Side-chain replacements in a nanobody against a fungal DRBM domain

The starting design is a nanobody that rests all three of its binding loops, CDR1, CDR2 and CDR3, against a DRBM domain-containing protein from Sordariomycetidae. All structures and binding effects described here are computed, and only experiments could confirm them. Residues are numbered sequentially along each chain, with no antibody numbering scheme.

Target sequence: MAYQTWQDKLEDACREVNIAAPIFQIVSDRRGGRTAWSSTVTVYGQAHSARFWYDGKNLHNAKEDAAEVALQWLGQPTGSSASAGSGSSPASSPSTAGAATAAGGRGGW

Starting nanobody: QVQLVESGGALVQPGGSLRLSCAASGFTISKAPARWYRQAPGKEREWVAGMVPIIGSISYEDSVKGRFTISRDDARNTVYLQMNSLKPEDTAVYYCNVGLLKGYWGQGTQVTVSS

In CDR1, Ala32 and Pro33 lie against Pro77 and Gly75 in a target loop, while Arg35 forms a salt bridge with the target's helical Glu16. In CDR2, Val52, Ile54 and Ile55 cover a largely nonpolar patch of the target made of Val17, Tyr44, Trp73 and Leu74. In CDR3, Leu100 reaches between the target's Ala13 and Leu74, and Leu101 lies along the helix bearing Lys9. Each candidate is made from the best design so far, called the parent, and is compared with it. Replacements are always in the nanobody.

The first candidate changes valine 52 to isoleucine, lengthening a side chain that rests on the target's Val17. It ranks about level with the parent, which is kept. The pose shifts, but Ile52 still meets Val17, so the extra carbon seems to find nothing useful to do.

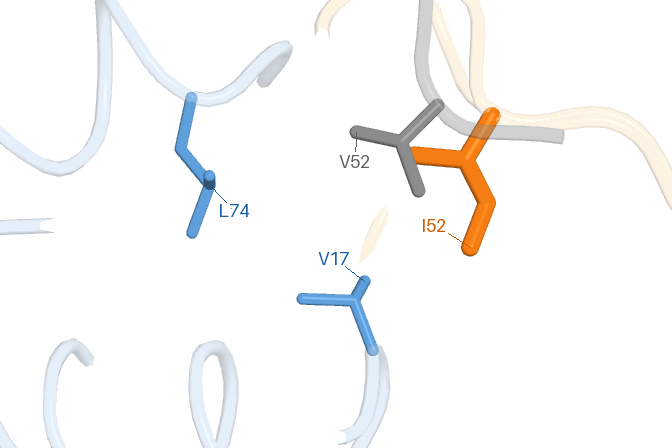
Valine 52 to isoleucine near the target's Val17 and Leu74, with the old side chain gray, the new one orange and target residues blue. Each close-up shows one of several predicted models, with close polar atoms joined by dashes; the text follows the consensus of the predictions, so the two can differ.

Next come arginine 35 to asparagine, leucine 100 to serine and leucine 101 to serine. The arginine pairs with the target's Glu16, and the leucines together cover its Lys9, Asp12, Ala13 and Leu74. This candidate is expected to be a much weaker binder, and no reliable pose emerges. Removing a charge pair and so much nonpolar surface at once probably leaves too little to hold it, though the separate costs are unknown.

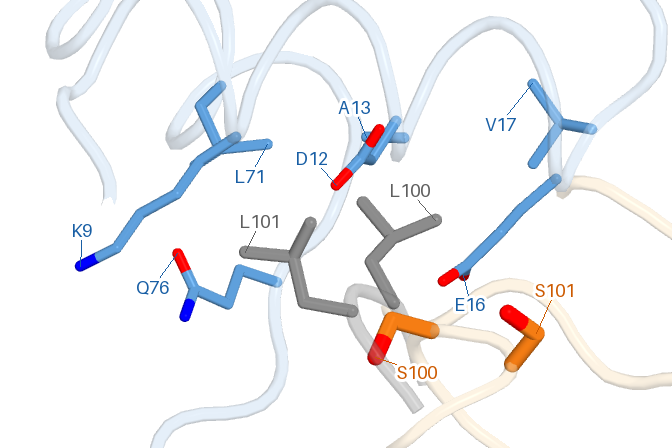
Leucines 100 and 101 to serine, overlaid on the parent's pose near the target's Lys9, Ala13 and Glu16.

Another candidate combines alanine 32 to threonine, isoleucine 54 to lysine and isoleucine 55 to phenylalanine. The old residues touch, in turn, the target's Pro77, its Trp73 and Leu74, and its Tyr44. The combination is predicted to impair binding, and its placement is uncertain. A charged lysine may sit poorly on the nonpolar patch, but either other replacement could be responsible.

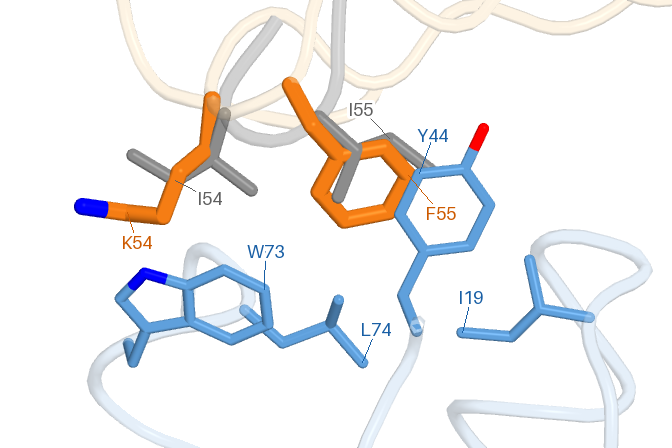
Isoleucine 54 to lysine and isoleucine 55 to phenylalanine, with the target's Ile19, Tyr44, Trp73 and Leu74.

Leucine 101 to asparagine alters a residue that lies against the target's Lys9, Asp12 and Ala13 and hydrogen-bonds through its backbone to Glu16. The candidate ranks higher and becomes the parent. Asn101 keeps the Glu16 bond and the Lys9 contact, and its side chain adds a hydrogen bond to the backbone of Lys9. This stretch of helix is rich in charged residues, and a small amide plausibly suits it better than a hydrocarbon does.

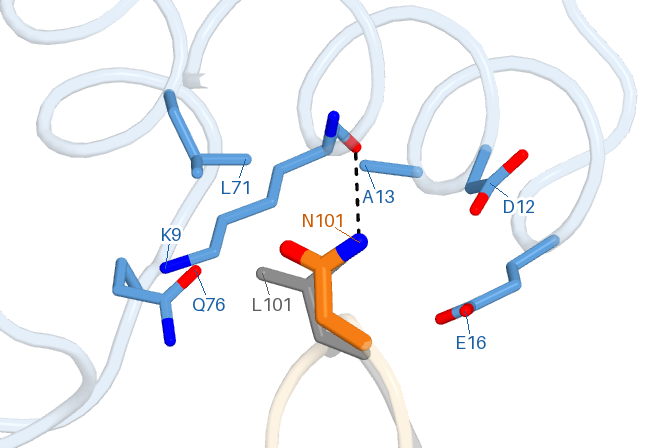
Leucine 101 to asparagine beside the target's Lys9, Asp12, Ala13 and Glu16.

Leucine 100 to phenylalanine puts an aromatic ring where the leucine meets the target's Ala13 and Leu74. The replacement is predicted to impair binding. Phe100 also reaches Val17, but the pose shifts: the nanobody's Lys31 gains the target's Trp73, while its Pro33 leaves Gly75. The ring may make room for itself by displacing the rest of the interface.

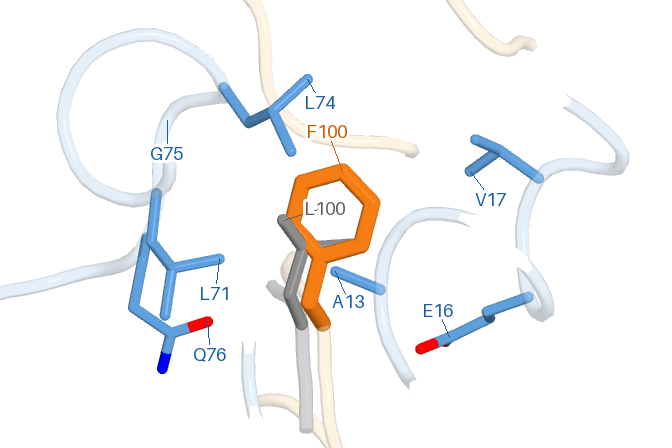
Leucine 100 to phenylalanine among the target's Ala13, Val17, Leu71 and Leu74.

Arginine 35 to histidine changes the salt-bridge partner of the target's Glu16. A weaker binder is expected, and the model cannot place it with confidence. Histidine is shorter and mostly uncharged at neutral pH, so it probably cannot stand in for arginine opposite a carboxylate.

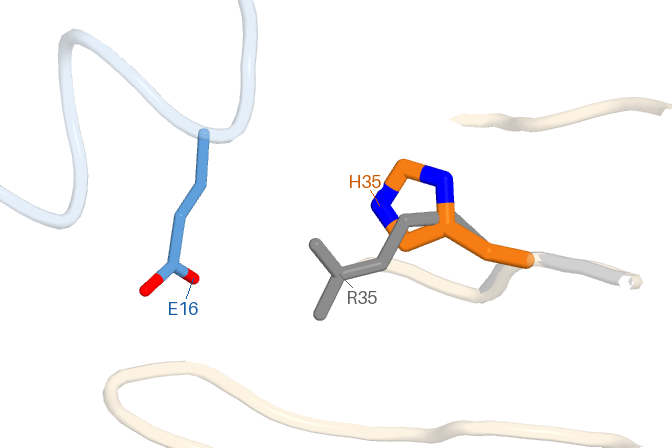
Arginine 35 to histidine, overlaid on the parent's pose beside the target's Glu16.

Isoleucine 54 to valine trims a carbon from the side chain lying on the target's Trp73 and Leu74. This is predicted to improve binding, and the candidate takes over as parent, carrying Asn101 with it. Val54 touches the same residues, while the nanobody's Tyr104 loses a contact with the target's Pro77. The smaller side chain may fit more easily, but the contacts do not explain the gain.

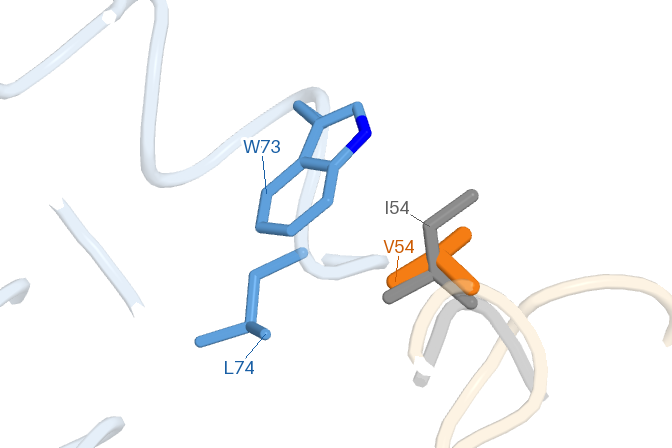
Isoleucine 54 to valine against the target's Trp73 and Leu74.

The next replacement is arginine 35 to tyrosine. In the current parent, the arginine only grazes the target's Glu16 and Val17. The candidate ranks lower. Tyr35 is just as loosely engaged, the pose moves, and the nanobody's Pro33 loses contact with Val17. As with histidine, the missing positive charge may matter, since attraction to Glu16 can act without close contact.

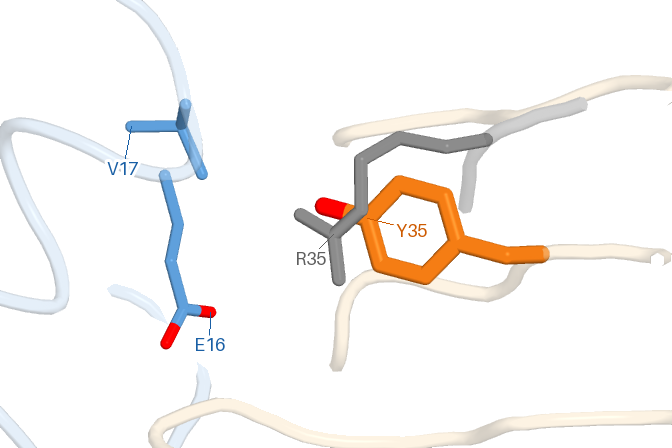
Arginine 35 to tyrosine near the target's Glu16 and Val17.

Leucine 100 to phenylalanine returns, now alongside Val54, in a parent whose leucine touches the target's Ala13, Leu74, Gly75 and Gln76. It is again expected to give a weaker binder. The ring adds Val17 and Leu71 to those contacts, yet the nanobody's Pro33 once more parts from Gly75. Extra packing here seems to come at the expense of CDR1's hold on the target loop.

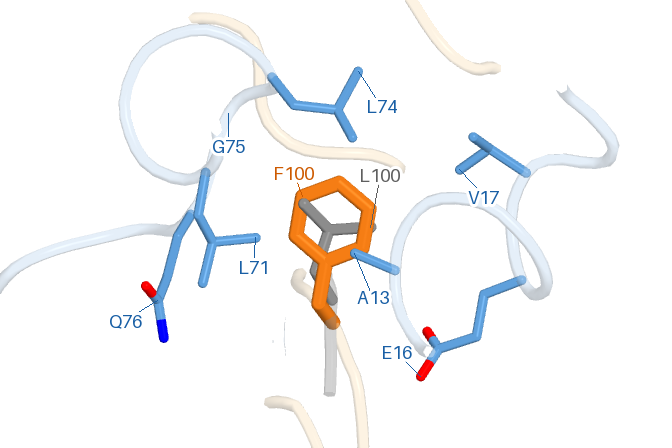
Leucine 100 to phenylalanine with the target's Ala13, Val17, Leu71, Leu74 and Gly75.

Valine 52 to proline is then paired with leucine 100 to serine, affecting the contact with the target's Val17 and the packing between Ala13 and Leu74. The pair ranks far lower and yields no dependable pose. Proline could distort CDR2, and serine could leave a nonpolar hollow unfilled, but the two effects cannot be separated.

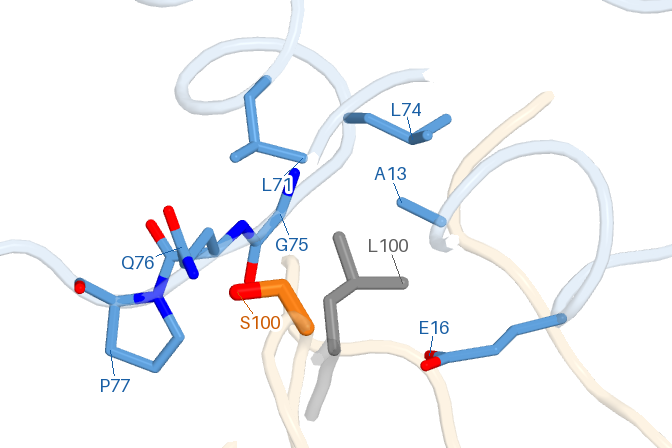
Leucine 100 to serine, overlaid on the parent's pose near the target's Ala13, Leu71 and Leu74.

Leucine 100 to proline comes together with asparagine 101 to tyrosine. The leucine occupies that same hollow, and the asparagine hydrogen-bonds to the target's Lys9, Glu16 and, in this parent, Gln76. These replacements are predicted to impair binding severely, leaving the complex ill defined. Proline restricts the backbone and tyrosine is much bulkier than asparagine, so either might disrupt the tip of CDR3.

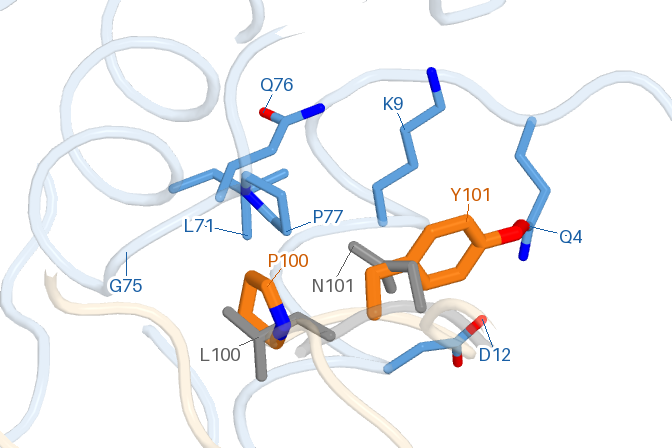
Leucine 100 to proline and asparagine 101 to tyrosine, with the target's Lys9, Asp12, Leu71 and Gln76.

A further candidate takes valine 54 to leucine, over the target's Trp73 and Leu74, and asparagine 101 to glutamate, at the hydrogen bonds around Lys9. It is expected to be a far weaker binder and has no settled pose. Glutamate would bring negative charge close to the target's Asp12 and Glu16, a plausible cause, although the leucine may contribute.

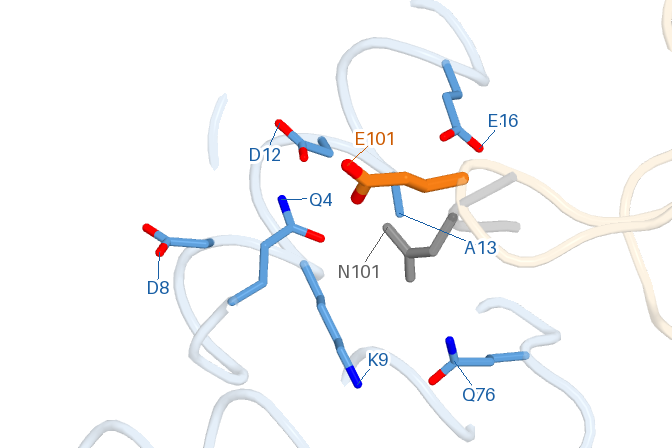
Asparagine 101 to glutamate, overlaid on the parent's pose near the target's Asp8, Lys9, Asp12 and Glu16.

Leucine 100 to alanine shortens the side chain that spans the target's Ala13, Leu74, Gly75 and Gln76. The candidate ranks below the parent. Ala100 stays on Leu74 and Gly75 and forms a backbone hydrogen bond with the latter, and the nanobody's Tyr104 regains Pro77. However, Ala13 is out of reach, and neighboring Asn101 loses its bond to Glu16. With both alanine and phenylalanine falling short, leucine appears well sized to bridge the two helices.

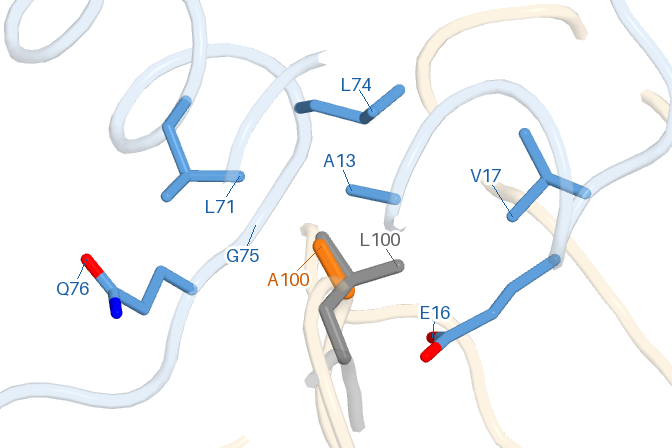
Leucine 100 to alanine among the target's Ala13, Glu16, Leu74 and Gly75.

Alanine 32 to proline concerns a residue that now just brushes the target's Gly75. Predicted binding is essentially unchanged, and the parent stays. Pro32 sits more firmly on Gly75 and the nanobody's Tyr104 touches Pro77, but these contacts apparently bring no net benefit.

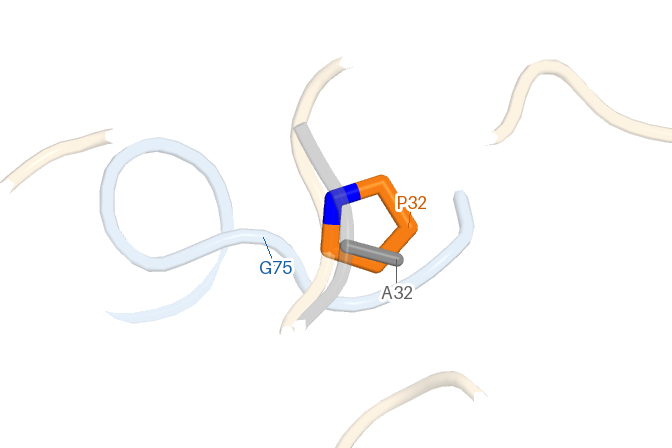
Alanine 32 to proline beside the target's Gly75.

Also in CDR1, lysine 31 to glycine accompanies proline 33 to valine. The lysine skims the target's Leu74 and Gly75, while the proline rests on Val17 and Gly75. The candidate is expected to be a stronger binder and is adopted as the parent. In a shifted pose, Val33 forms a backbone hydrogen bond with Gly75, and Gly31 makes only light contact. The nanobody's Thr28 pairs its backbone with the target's Thr78, and Leu100 gains packing on Leu71 and a backbone bond to Gln76. Valine has the backbone NH that proline lacks, and glycine adds flexibility, so either or both may help CDR1 line up with the target loop.

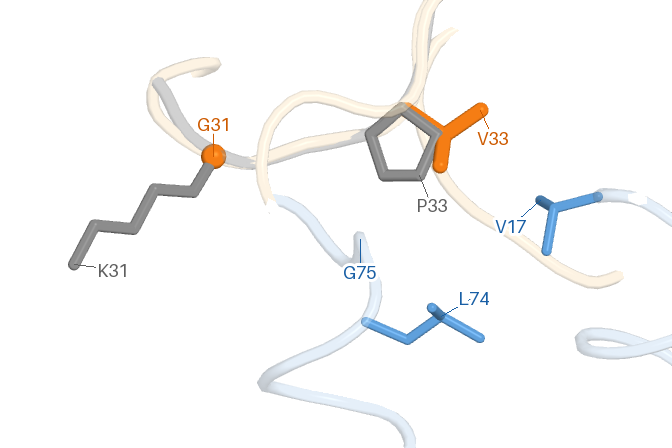
Lysine 31 to glycine and proline 33 to valine, with the old nanobody overlaid on the new pose near the target's Val17, Leu74 and Gly75.

Alanine 34 to lysine, isoleucine 55 to leucine and lysine 102 to serine arrive together. Of the old residues, only the isoleucine has a steady contact, with the target's Tyr44. The set is predicted to improve binding, and all of it is carried forward. Leu55 reaches Val17 and Leu74 as well as Tyr44, Ser102 lightly touches Glu16, and Lys34 has no lasting contact. Fuller coverage of the nonpolar patch is an attractive explanation, though no candidate tests the leucine alone.

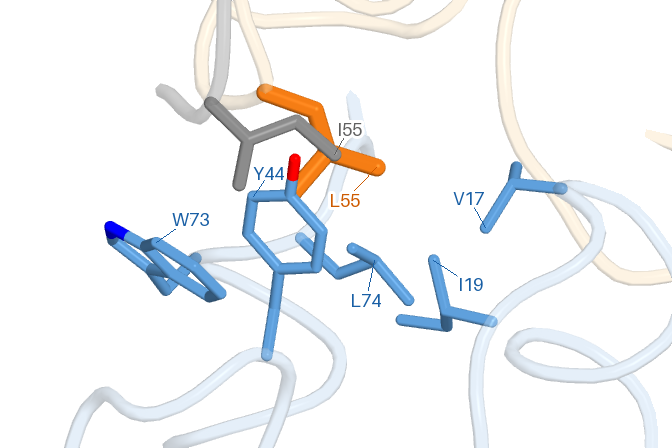
Isoleucine 55 to leucine among the target's Val17, Ile19, Tyr44, Trp73 and Leu74.

Leucine 55 to arginine places a long, charged side chain where the leucine meets the target's Val17, Tyr44 and Leu74. The candidate ranks far lower, with no trustworthy pose. The likely reason is that this patch offers little compensation for burying a charge and losing the leucine's packing.

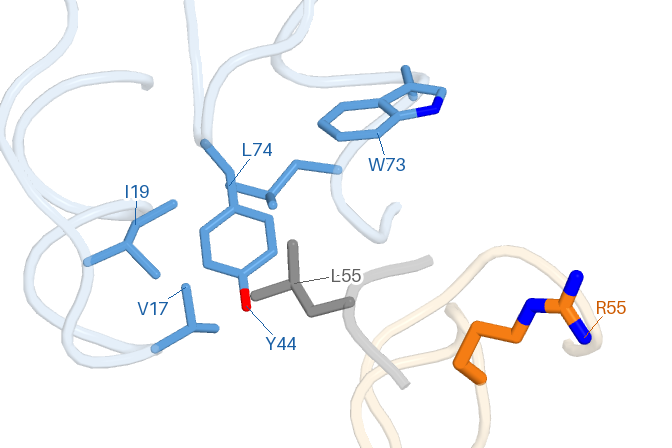
Leucine 55 to arginine, overlaid on the parent's pose near the target's Val17, Tyr44 and Leu74.

The best design is therefore the parent carrying Gly31, Val33, Lys34, Val54, Leu55, Asn101 and Ser102. It ranks far above the start, and its interface is predicted with confidence.

Final nanobody: QVQLVESGGALVQPGGSLRLSCAASGFTISGAVKRWYRQAPGKEREWVAGMVPVLGSISYEDSVKGRFTISRDDARNTVYLQMNSLKPEDTAVYYCNVGLNSGYWGQGTQVTVSS

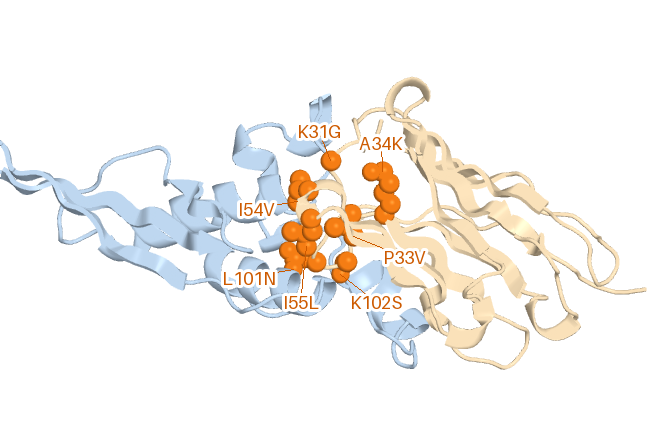
The final complex, with the target pale blue, the nanobody pale orange and side chains that differ from the start shown as orange spheres.

On this target, the predictions favor moderately sized aliphatic side chains over the nonpolar patch: valine or isoleucine at nanobody position 52 against Val17, valine at 54 against Trp73 and Leu74, and leucine at 55 against Val17, Tyr44 and Leu74. They favor leucine at 100, between the target's Ala13, Leu71 and Leu74. Along the charged helix, they favor asparagine at 101 for hydrogen bonding and arginine at 35, which forms a salt bridge with Glu16 in the final model. They also favor a CDR1 with glycine at 31 and valine at 33, in which the backbones of residues 33, 28 and 26 bond to the target's Gly75, Thr78 and Ser80, while Phe27, Ala32 and CDR3's Tyr104 gather around its Pro77.

The predictions argue against arginine at 55, phenylalanine or alanine at 100, and histidine or tyrosine at 35. Lysine at 54, serine or proline at 100, and glutamate or tyrosine at 101 also look unpromising, although they appear only in combination with other replacements.